The target is large ribosomal subunit protein uL14 from Mycoplasma mobile.

Target sequence: MIQEESRVKVADNSGAKEVGIIRNLGGSVKKTSNIGDIVVCSIKKALPTGLVKEGQVVRAVVVRTKYGIKRKDGTHIKFDDNAVVILKEDGTPRATRVFGPVARELRDKGYLKIVSLAPEVL

Starting minibinder: DEEYVEFTEKEIEKMRKAFEKAGVKFPFSEESLRLSLKEIDEMIRLINKNPELRKKFIEIMNQ

The predicted pose of the binder on its target:
């Protein structure tokens, strides 16, 4: 789970390196976020030549959490970090590449472009 | 089945105050505690266009 105000990594080539979570957008008022949730966040660190700049507010989707997710077969999948992928206004990825593994559950939630851009789907 | 995000009255008031302090008209009804994803995207667009609003929004939403 990722708390509000948490700093998390960006797992894409948008130029953003770190974001701070402002608010989860997953329907009901939520204070924590997990894989597949959409969040509003602010860019805390970014490359000067990237697609986004420090201080910008963006939407993003959570693609990894250390807490992970429990699956129907009884397994629990956990990742080594918490990471998001930056979204455009239409809900598709802003970047052209995704770094590191992403959870398979993203496919079920309709994030097919993110899954296709990831080097590994767990 | 999800086109809207619900906000508390406190959250709406915080957002409204941030827009007011930056001199930008709050574009949504105060009577509604729900914003569509399209409305949220418009809010984000307005925030990013105005450096003063962006600063106030982040400050107020973080407390």
């Amino acid at each position: 789970m990722i708390q509000e105000e948490s700093r998390v990594k960006v797992a894409d080539n948008s130029g953003a390196k770190e974001v701070g979570i402002i608010r989860n957008l997953g329907g009901s008022v939520k204070k924590t976020s997990n894989i597949g949730d959409i969040v509003v966040c602010s860019i805390k660190k970014a490359l000067p030549t990237g697609l986004v700049k420090e201080g910008q507010v963006v939407r993003a989707v959570v693609v990894r959490t250390k807490y992970g997710i429990k699956r129907k077969d009884g397994t629990h999948i956990k990742f080594d970090d918490n990471a998001v992928v930056i979204l455009k206004e239409d809900g598709t990825p802003r970047a052209t590449r995704v770094f590191g593994p992403v959870a398979r559950e993203l496919r079920d939630k309709g994030y097919l472009k993110i899954v296709s851009l990831a080097p590994e789907v767990l | 089945d999800e086109e809207y995000v619900e906000f508390t009255e406190k959250e709406i008031e915080k957002m409204r105050k941030a827009f007011e302090k930056a001199g930008v008209k709050f574009p949504f009804s105060e009577e509604s505690l729900r914003l569509s994803l399209k409305e949220i995207d418009e809010m984000i667009r307005l925030i990013n266009k105005n450096p003063e609003l962006r600063k106030k929004f982040i400050e107020i939403m973080n407390q």

Every structure we discuss is computed, and every binding outcome is a prediction drawn from those models rather than a measurement.

## Round 1: E2D and E6P

We begin with binder E2, a loop residue without lasting target contact, and E6, whose strand backbone hydrogen-bonds to target R23 and G27. E2D with E6P is predicted to be about binding-neutral, so the starting sequence remains our working design.

Proline keeps the R23 bond and rests against target G27, S28 and V29. Having no amide hydrogen, it loses the G27 bond, which the new packing may offset.

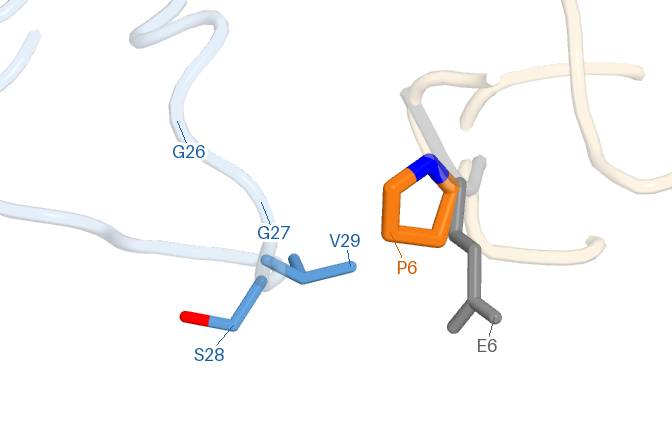
Here is E6P beside target G27, S28 and V29, with the old side chain gray, the new one orange and target residues blue. Here and below, any dashes link polar atoms that lie close in one sampled model; the description keeps to bonds found in a majority of the models.

## Round 2: I44W and I58N

Binder I44, in the second helix, touches target V40 and V57, while I58, in the third, touches S42 and V57. Were the binder to take on I44W and I58N, the predicted result would be a large loss of binding.

No reliable pose emerges. Crowding target V57 from one side while making the other side polar plausibly spoils a close hydrophobic fit.

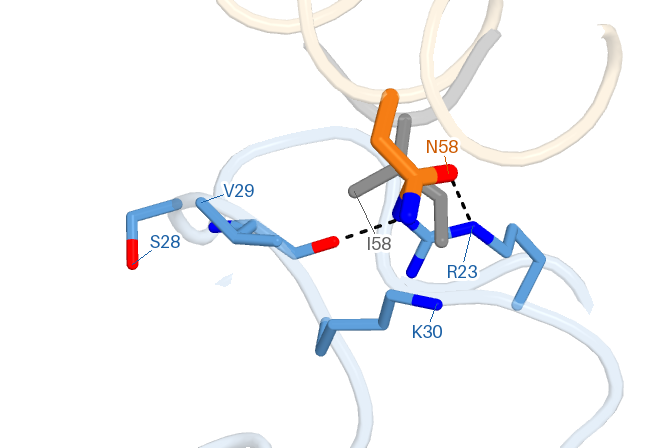
I58N appears near target R23, S28 and V29, with the old binder overlaid on the new pose.

## Round 3: E11A and D41H

Binder E11, in the first helix, forms a salt bridge with target R23. D41, in the second, forms another with target R59 and touches E89. As long as E11A and D41H are included, the binder is expected to fall far short of the working design.

Its placement becomes uncertain, perhaps because both target arginines lose their acidic partners at once.

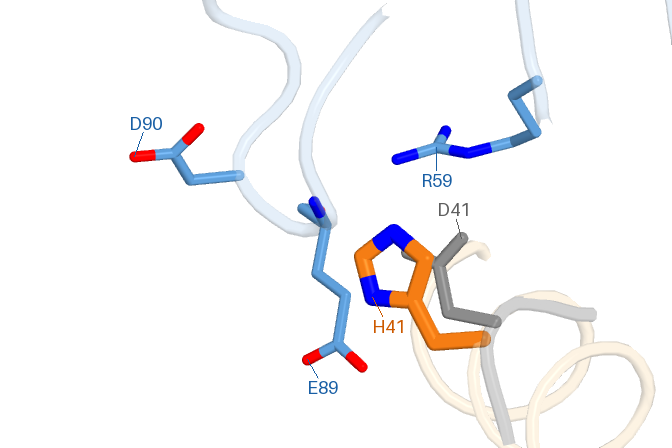
D41H is shown with target R59, E89 and D90.

## Round 4: T8R and N48Y

Binder loop residue T8 grazes target V29. N48, in the second helix, lies against target Q56 and hydrogen-bonds to the V57 backbone. For predicted binding, T8R with N48Y is very harmful.

The binder cannot be placed with confidence. Tyrosine is probably too long to reproduce asparagine's bond, though the arginine may contribute.

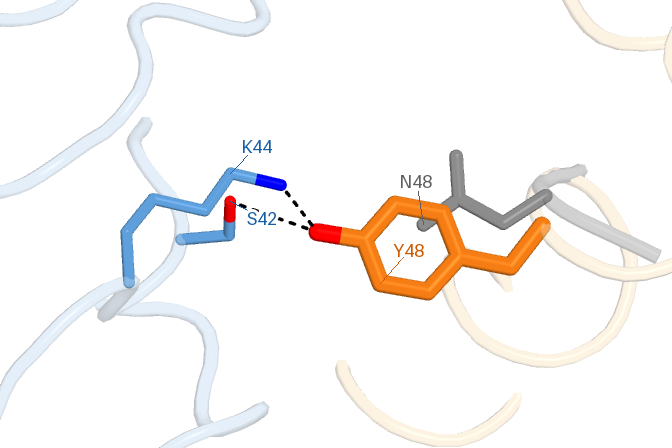
We see N48Y near target S42 and K44, with the old binder superimposed on the new pose.

## Round 5: N48V and M61Y

Binder N48, the partner of target Q56 and V57, now changes alongside M61, which reaches from the third helix to target I22. N48V with M61Y is a large predicted loss for binding.

There are no trustworthy contacts to read. Valine's side chain cannot hydrogen-bond, and a rigid ring may fit poorly where flexible methionine sits.

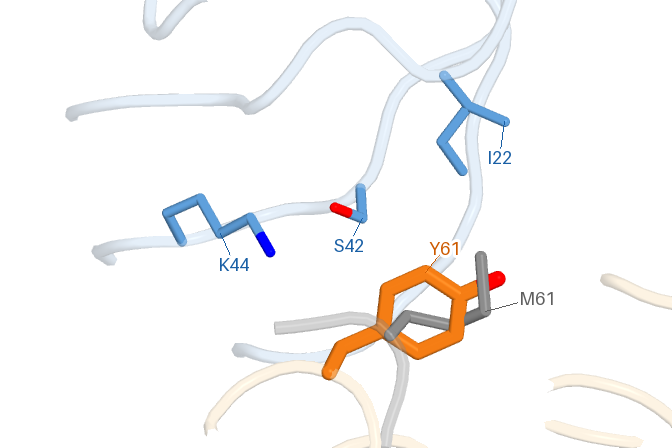
M61Y appears with target I22, S42 and K44, the old binder laid over the new pose.

## Round 6: D41Y and N48W

These edits put aromatics on the binder's second helix, where D41 pairs with target R59 and N48 bonds to target V57. Adopting D41Y and N48W would bring a steep drop in modeled binding.

The pose is again unresolved. Bulky rings are likely poor substitutes for these short polar side chains.

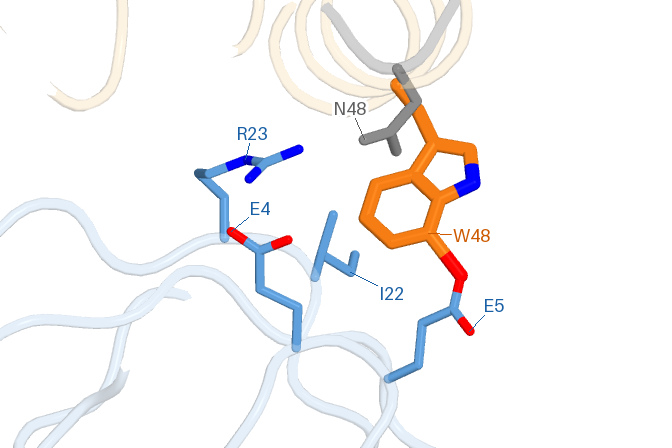
N48W is drawn near target E5, I22 and R23, with the old binder aligned to the new pose.

## Round 7: E6P and D41N

We return to binder E6, backbone-bonded to target R23 and G27, and D41, salt-bridged to target R59. With E6P and D41N included, the binder is predicted to underperform the working design.

Proline again trades the G27 bond for packing. Asparagine hydrogen-bonds to target R59 and the E89 backbone, but binder R45 loses its salt bridge to E89, and binder I44 leaves target V40. Together, those losses may outweigh the gains.

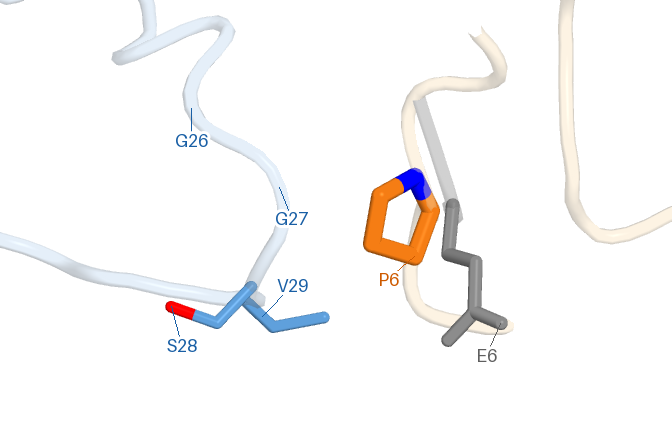
E6P is shown along target G26 through V29.

## Round 8: D41N and N62Y

Binder D41, the partner of target R59, changes this time with N62, a third-helix residue that only brushes target E5. For binding to the target, D41N with N62Y is predicted to be beneficial, and both edits enter the working design.

N41 bonds to target R59 and E89 as in round 7. Y62 settles against target E5, I21, I22 and K44, and hydrogen-bonds to S42 and the G20 backbone. A broad ring tipped with a hydroxyl suits this mixed surface and probably drives the gain, although it is not tested alone.

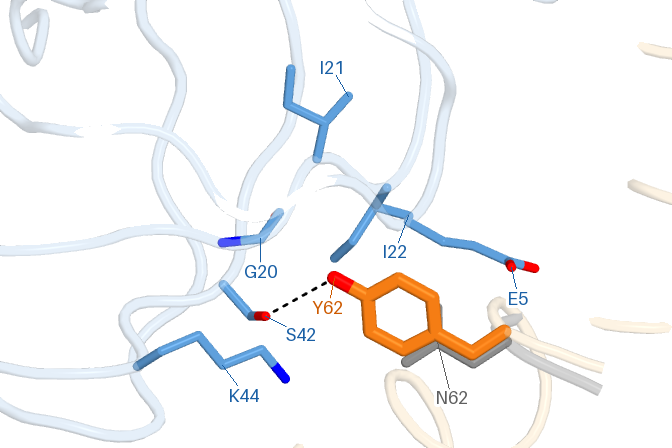
N62Y appears among target E5, G20, I21, I22, S42 and K44.

## Round 9: N41H and R54H

Binder N41 bonds to target R59 and E89, and R54, in the third helix, bonds to the backbone of target G55. N41H with R54H is a heavy loss for computed binding.

No dependable arrangement is found. Histidine's ring may be unable to put its polar atoms where either bond needs them.

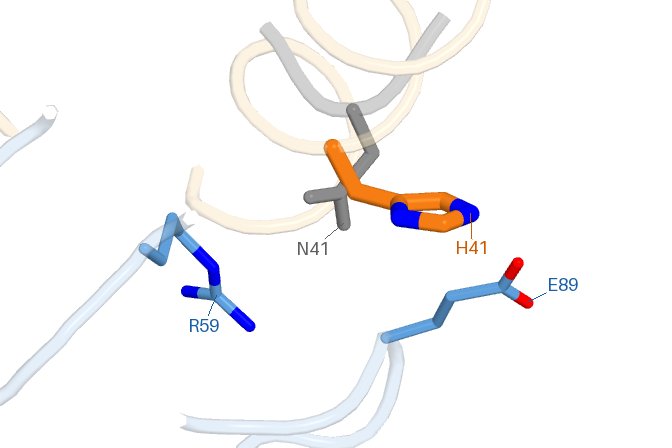
We see N41H beside target R59 and E89.

## Round 10: I44L and Y62G

Binder I44 now touches target V57 and R59, while Y62 covers the patch around target I21 and I22. Were the binder to take on I44L and Y62G, we would expect a loss of binding.

Leucine contacts target V40, V57 and V58, but glycine scarcely reaches E5. Binder E6 and F7 also lose their contacts as binder Y4 meets target G26 and G27. Removing the ring at 62 is the likeliest cost.

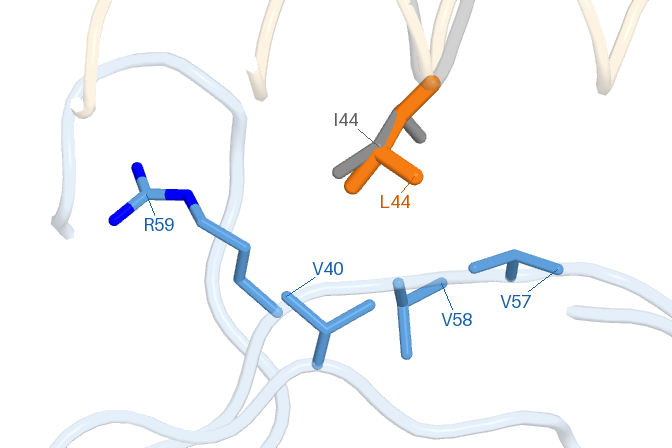
I44L is drawn with target V40, V57, V58 and R59.

## Round 11: T8M and M61V

Binder T8 skims target V29, and M61 leans on target I22. As long as T8M and M61V are present, the binder is predicted to trail the working design badly.

The modeled placement is unreliable. Valine may be too short to reach I22, and it favors helices less than methionine, but we cannot separate its effect from that of T8M.

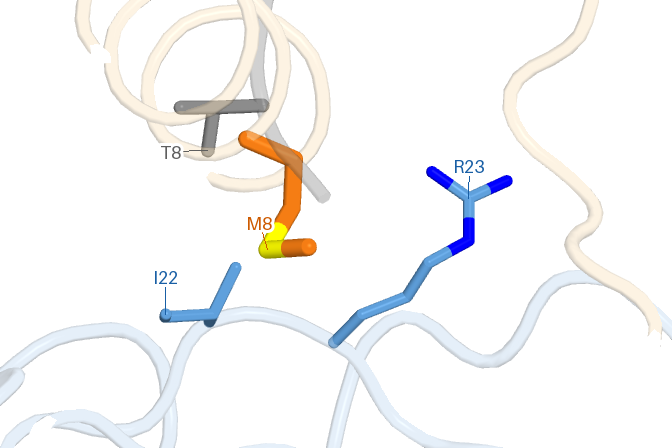
T8M appears near target I22 and R23, with the old binder overlaid on the new pose.

## Round 12: I44A and N48F

Binder I44 sits against target V57 and R59, and N48 bonds to the backbone of that same valine. For modeled binding, I44A with N48F is severely harmful.

Without a credible pose, we can only infer that shrinking one side chain and removing the other's amide weakens the hold on V57.

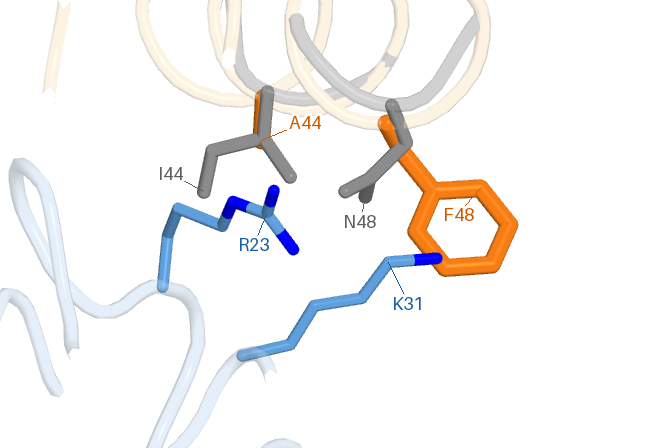
I44A and N48F are shown with target R23 and K31, the old binder superimposed on the new pose.

## Round 13: L37M and I44L

In the binder's second helix, L37 has no consistent target contact, while I44 meets target V57 and R59. L37M with I44L is a slight predicted gain for binding, and we carry both forward.

L44 keeps the same partners, and M37 reaches target L25 and R59. Methionine's longer, flexible chain may add a little useful packing.

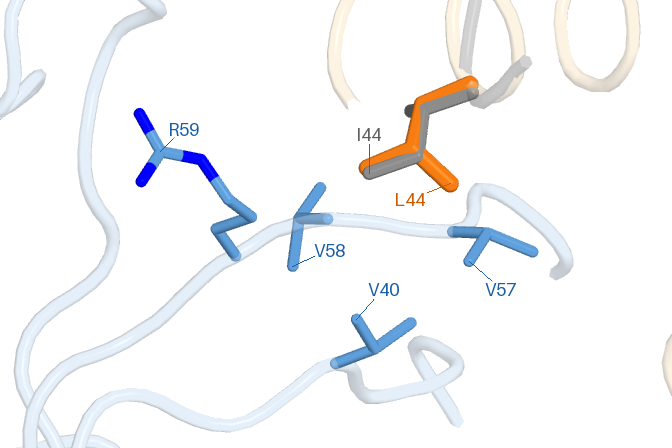
Here is I44L beside target V40, V57, V58 and R59.

## Round 14: V5W and N41Q

Binder V5, on the first strand, touches target L25, and N41 bonds to target R59 and E89. Taking on V5W and N41Q would leave predicted binding about the same, so the working design stays as it is.

Tryptophan spreads across target R23, L25 and V40, while glutamine keeps the R59 bond but drops the one to E89. Binder Y4 engages target G26 and G27 as binder E6 and F7 let go. The gains and losses seem to cancel.

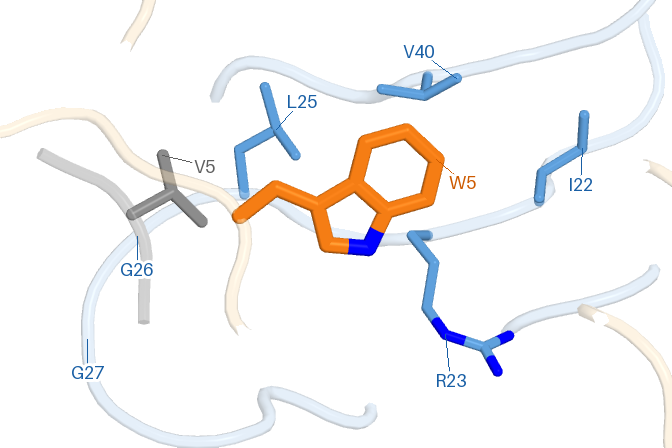
V5W appears with target R23, L25 and V40.

## Round 15: M37L and M61F

Binder M37 lies against target L25 and R59, and M61 against target I22. With M37L and M61F in place, the binder is expected to bind far more weakly than the working design.

Its position on the target is uncertain. Earlier designs dock with leucine at 37, so the rigid phenylalanine at 61 is the stronger suspect.

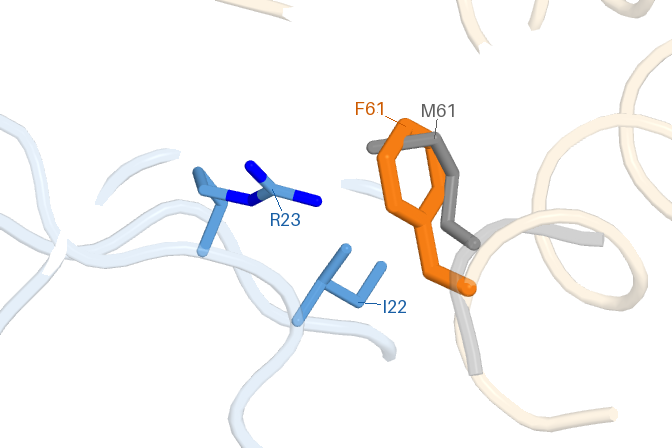
M61F is shown near target I22 and R23.

## Round 16: F7I and I47R

Binder loop residue F7 rests on target R23, and I47, in the second helix, on target V57. For binding, F7I with I47R is predicted to be very damaging.

No convincing complex results. Putting a charge against hydrophobic V57 could be costly, as could taking the aromatic ring away from R23.

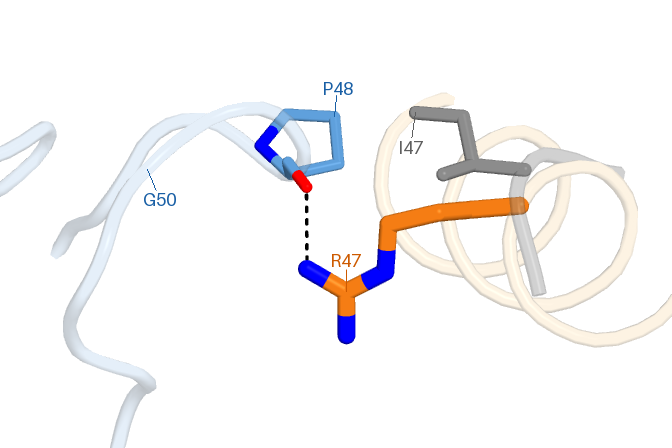
I47R is drawn near target P48 and G50, with the old binder laid over the new pose.

## Round 17: M37Y and M61V

We revisit binder M37, on target L25 and R59, and M61, on target I22. M37Y with M61V is a loss for predicted binding.

Tyrosine touches L25 and bonds to its backbone but gives up R59, and valine makes no stable contact. Hydrogen bonds from binder E6 to target G27 and binder R54 to target G55 also disappear. Valine's short reach is a plausible cause, consistent with round 11.

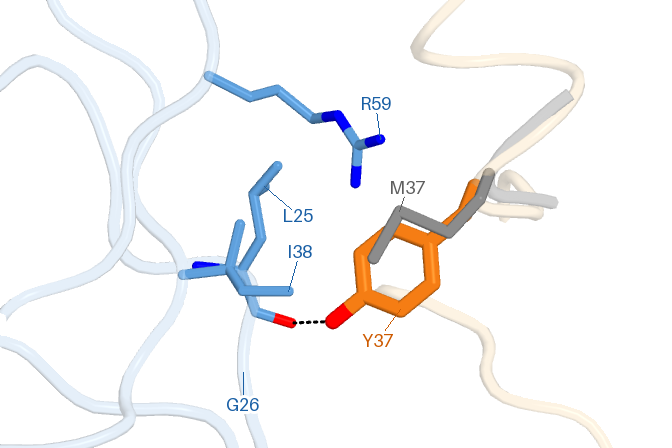
We see M37Y with target L25, G26, I38 and R59.

## Round 18: L35M and R54Q

Binder L35, on the second strand, has no persistent target contact, while R54 touches target G55 and bonds to its backbone. Were the binder to take on L35M and R54Q, the predicted result would be improved binding, so both join the working design.

Glutamine preserves the G55 interactions, M35 finds no regular partner, and binder L44 picks up target V58. These small contact changes do not clearly explain the gain.

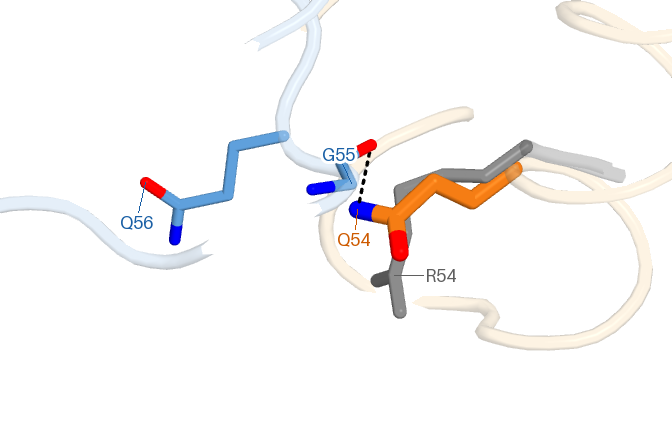
R54Q appears beside target G55 and Q56.

## What the predictions favor

The best design overall comes from round 18 and carries L35M, L37M, D41N, I44L, R54Q and N62Y. It is predicted to bind far better than the start, with moderate confidence in its modeled interface.

Final sequence: DEEYVEFTEKEIEKMRKAFEKAGVKFPFSEESLRMSMKEINEMLRLINKNPELQKKFIEIMYQ

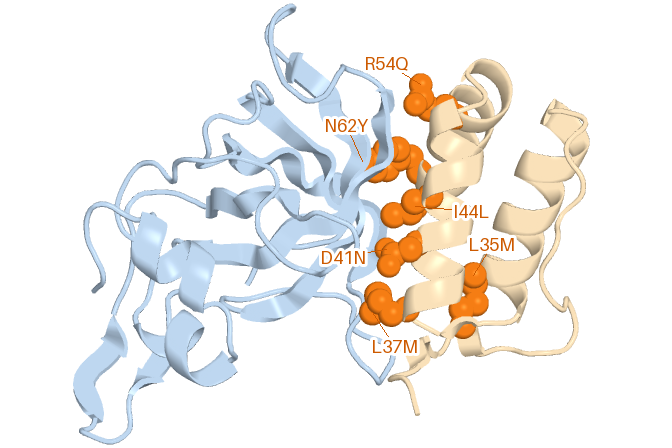
The whole final complex shows the target in pale blue, the binder in pale orange and side chains that differ from the start as orange spheres.

Because the edits come in pairs, our lessons about single positions are inferences. The predictions favor aliphatic side chains at binder 44, 47 and 58 around target V57, with asparagine at 48 bonding to its backbone. They favor flexible methionine at binder 61 against target I22, and tyrosine at 62, which supplies both packing and hydrogen bonds.

Around that center, the favored binder has methionine at 37 for target L25 and R59, a compact polar residue at 41 for target R59 and E89, and glutamine at 54 for the target's G55 backbone. Binder F7 and E11 give target R23 a ring and an opposite charge.

The models discourage rings at binder 41, 48 or 61, valine at 48 or 61, very large or very small residues at 44, polar or charged replacements at 47 and 58, and giving up the tyrosine at 62.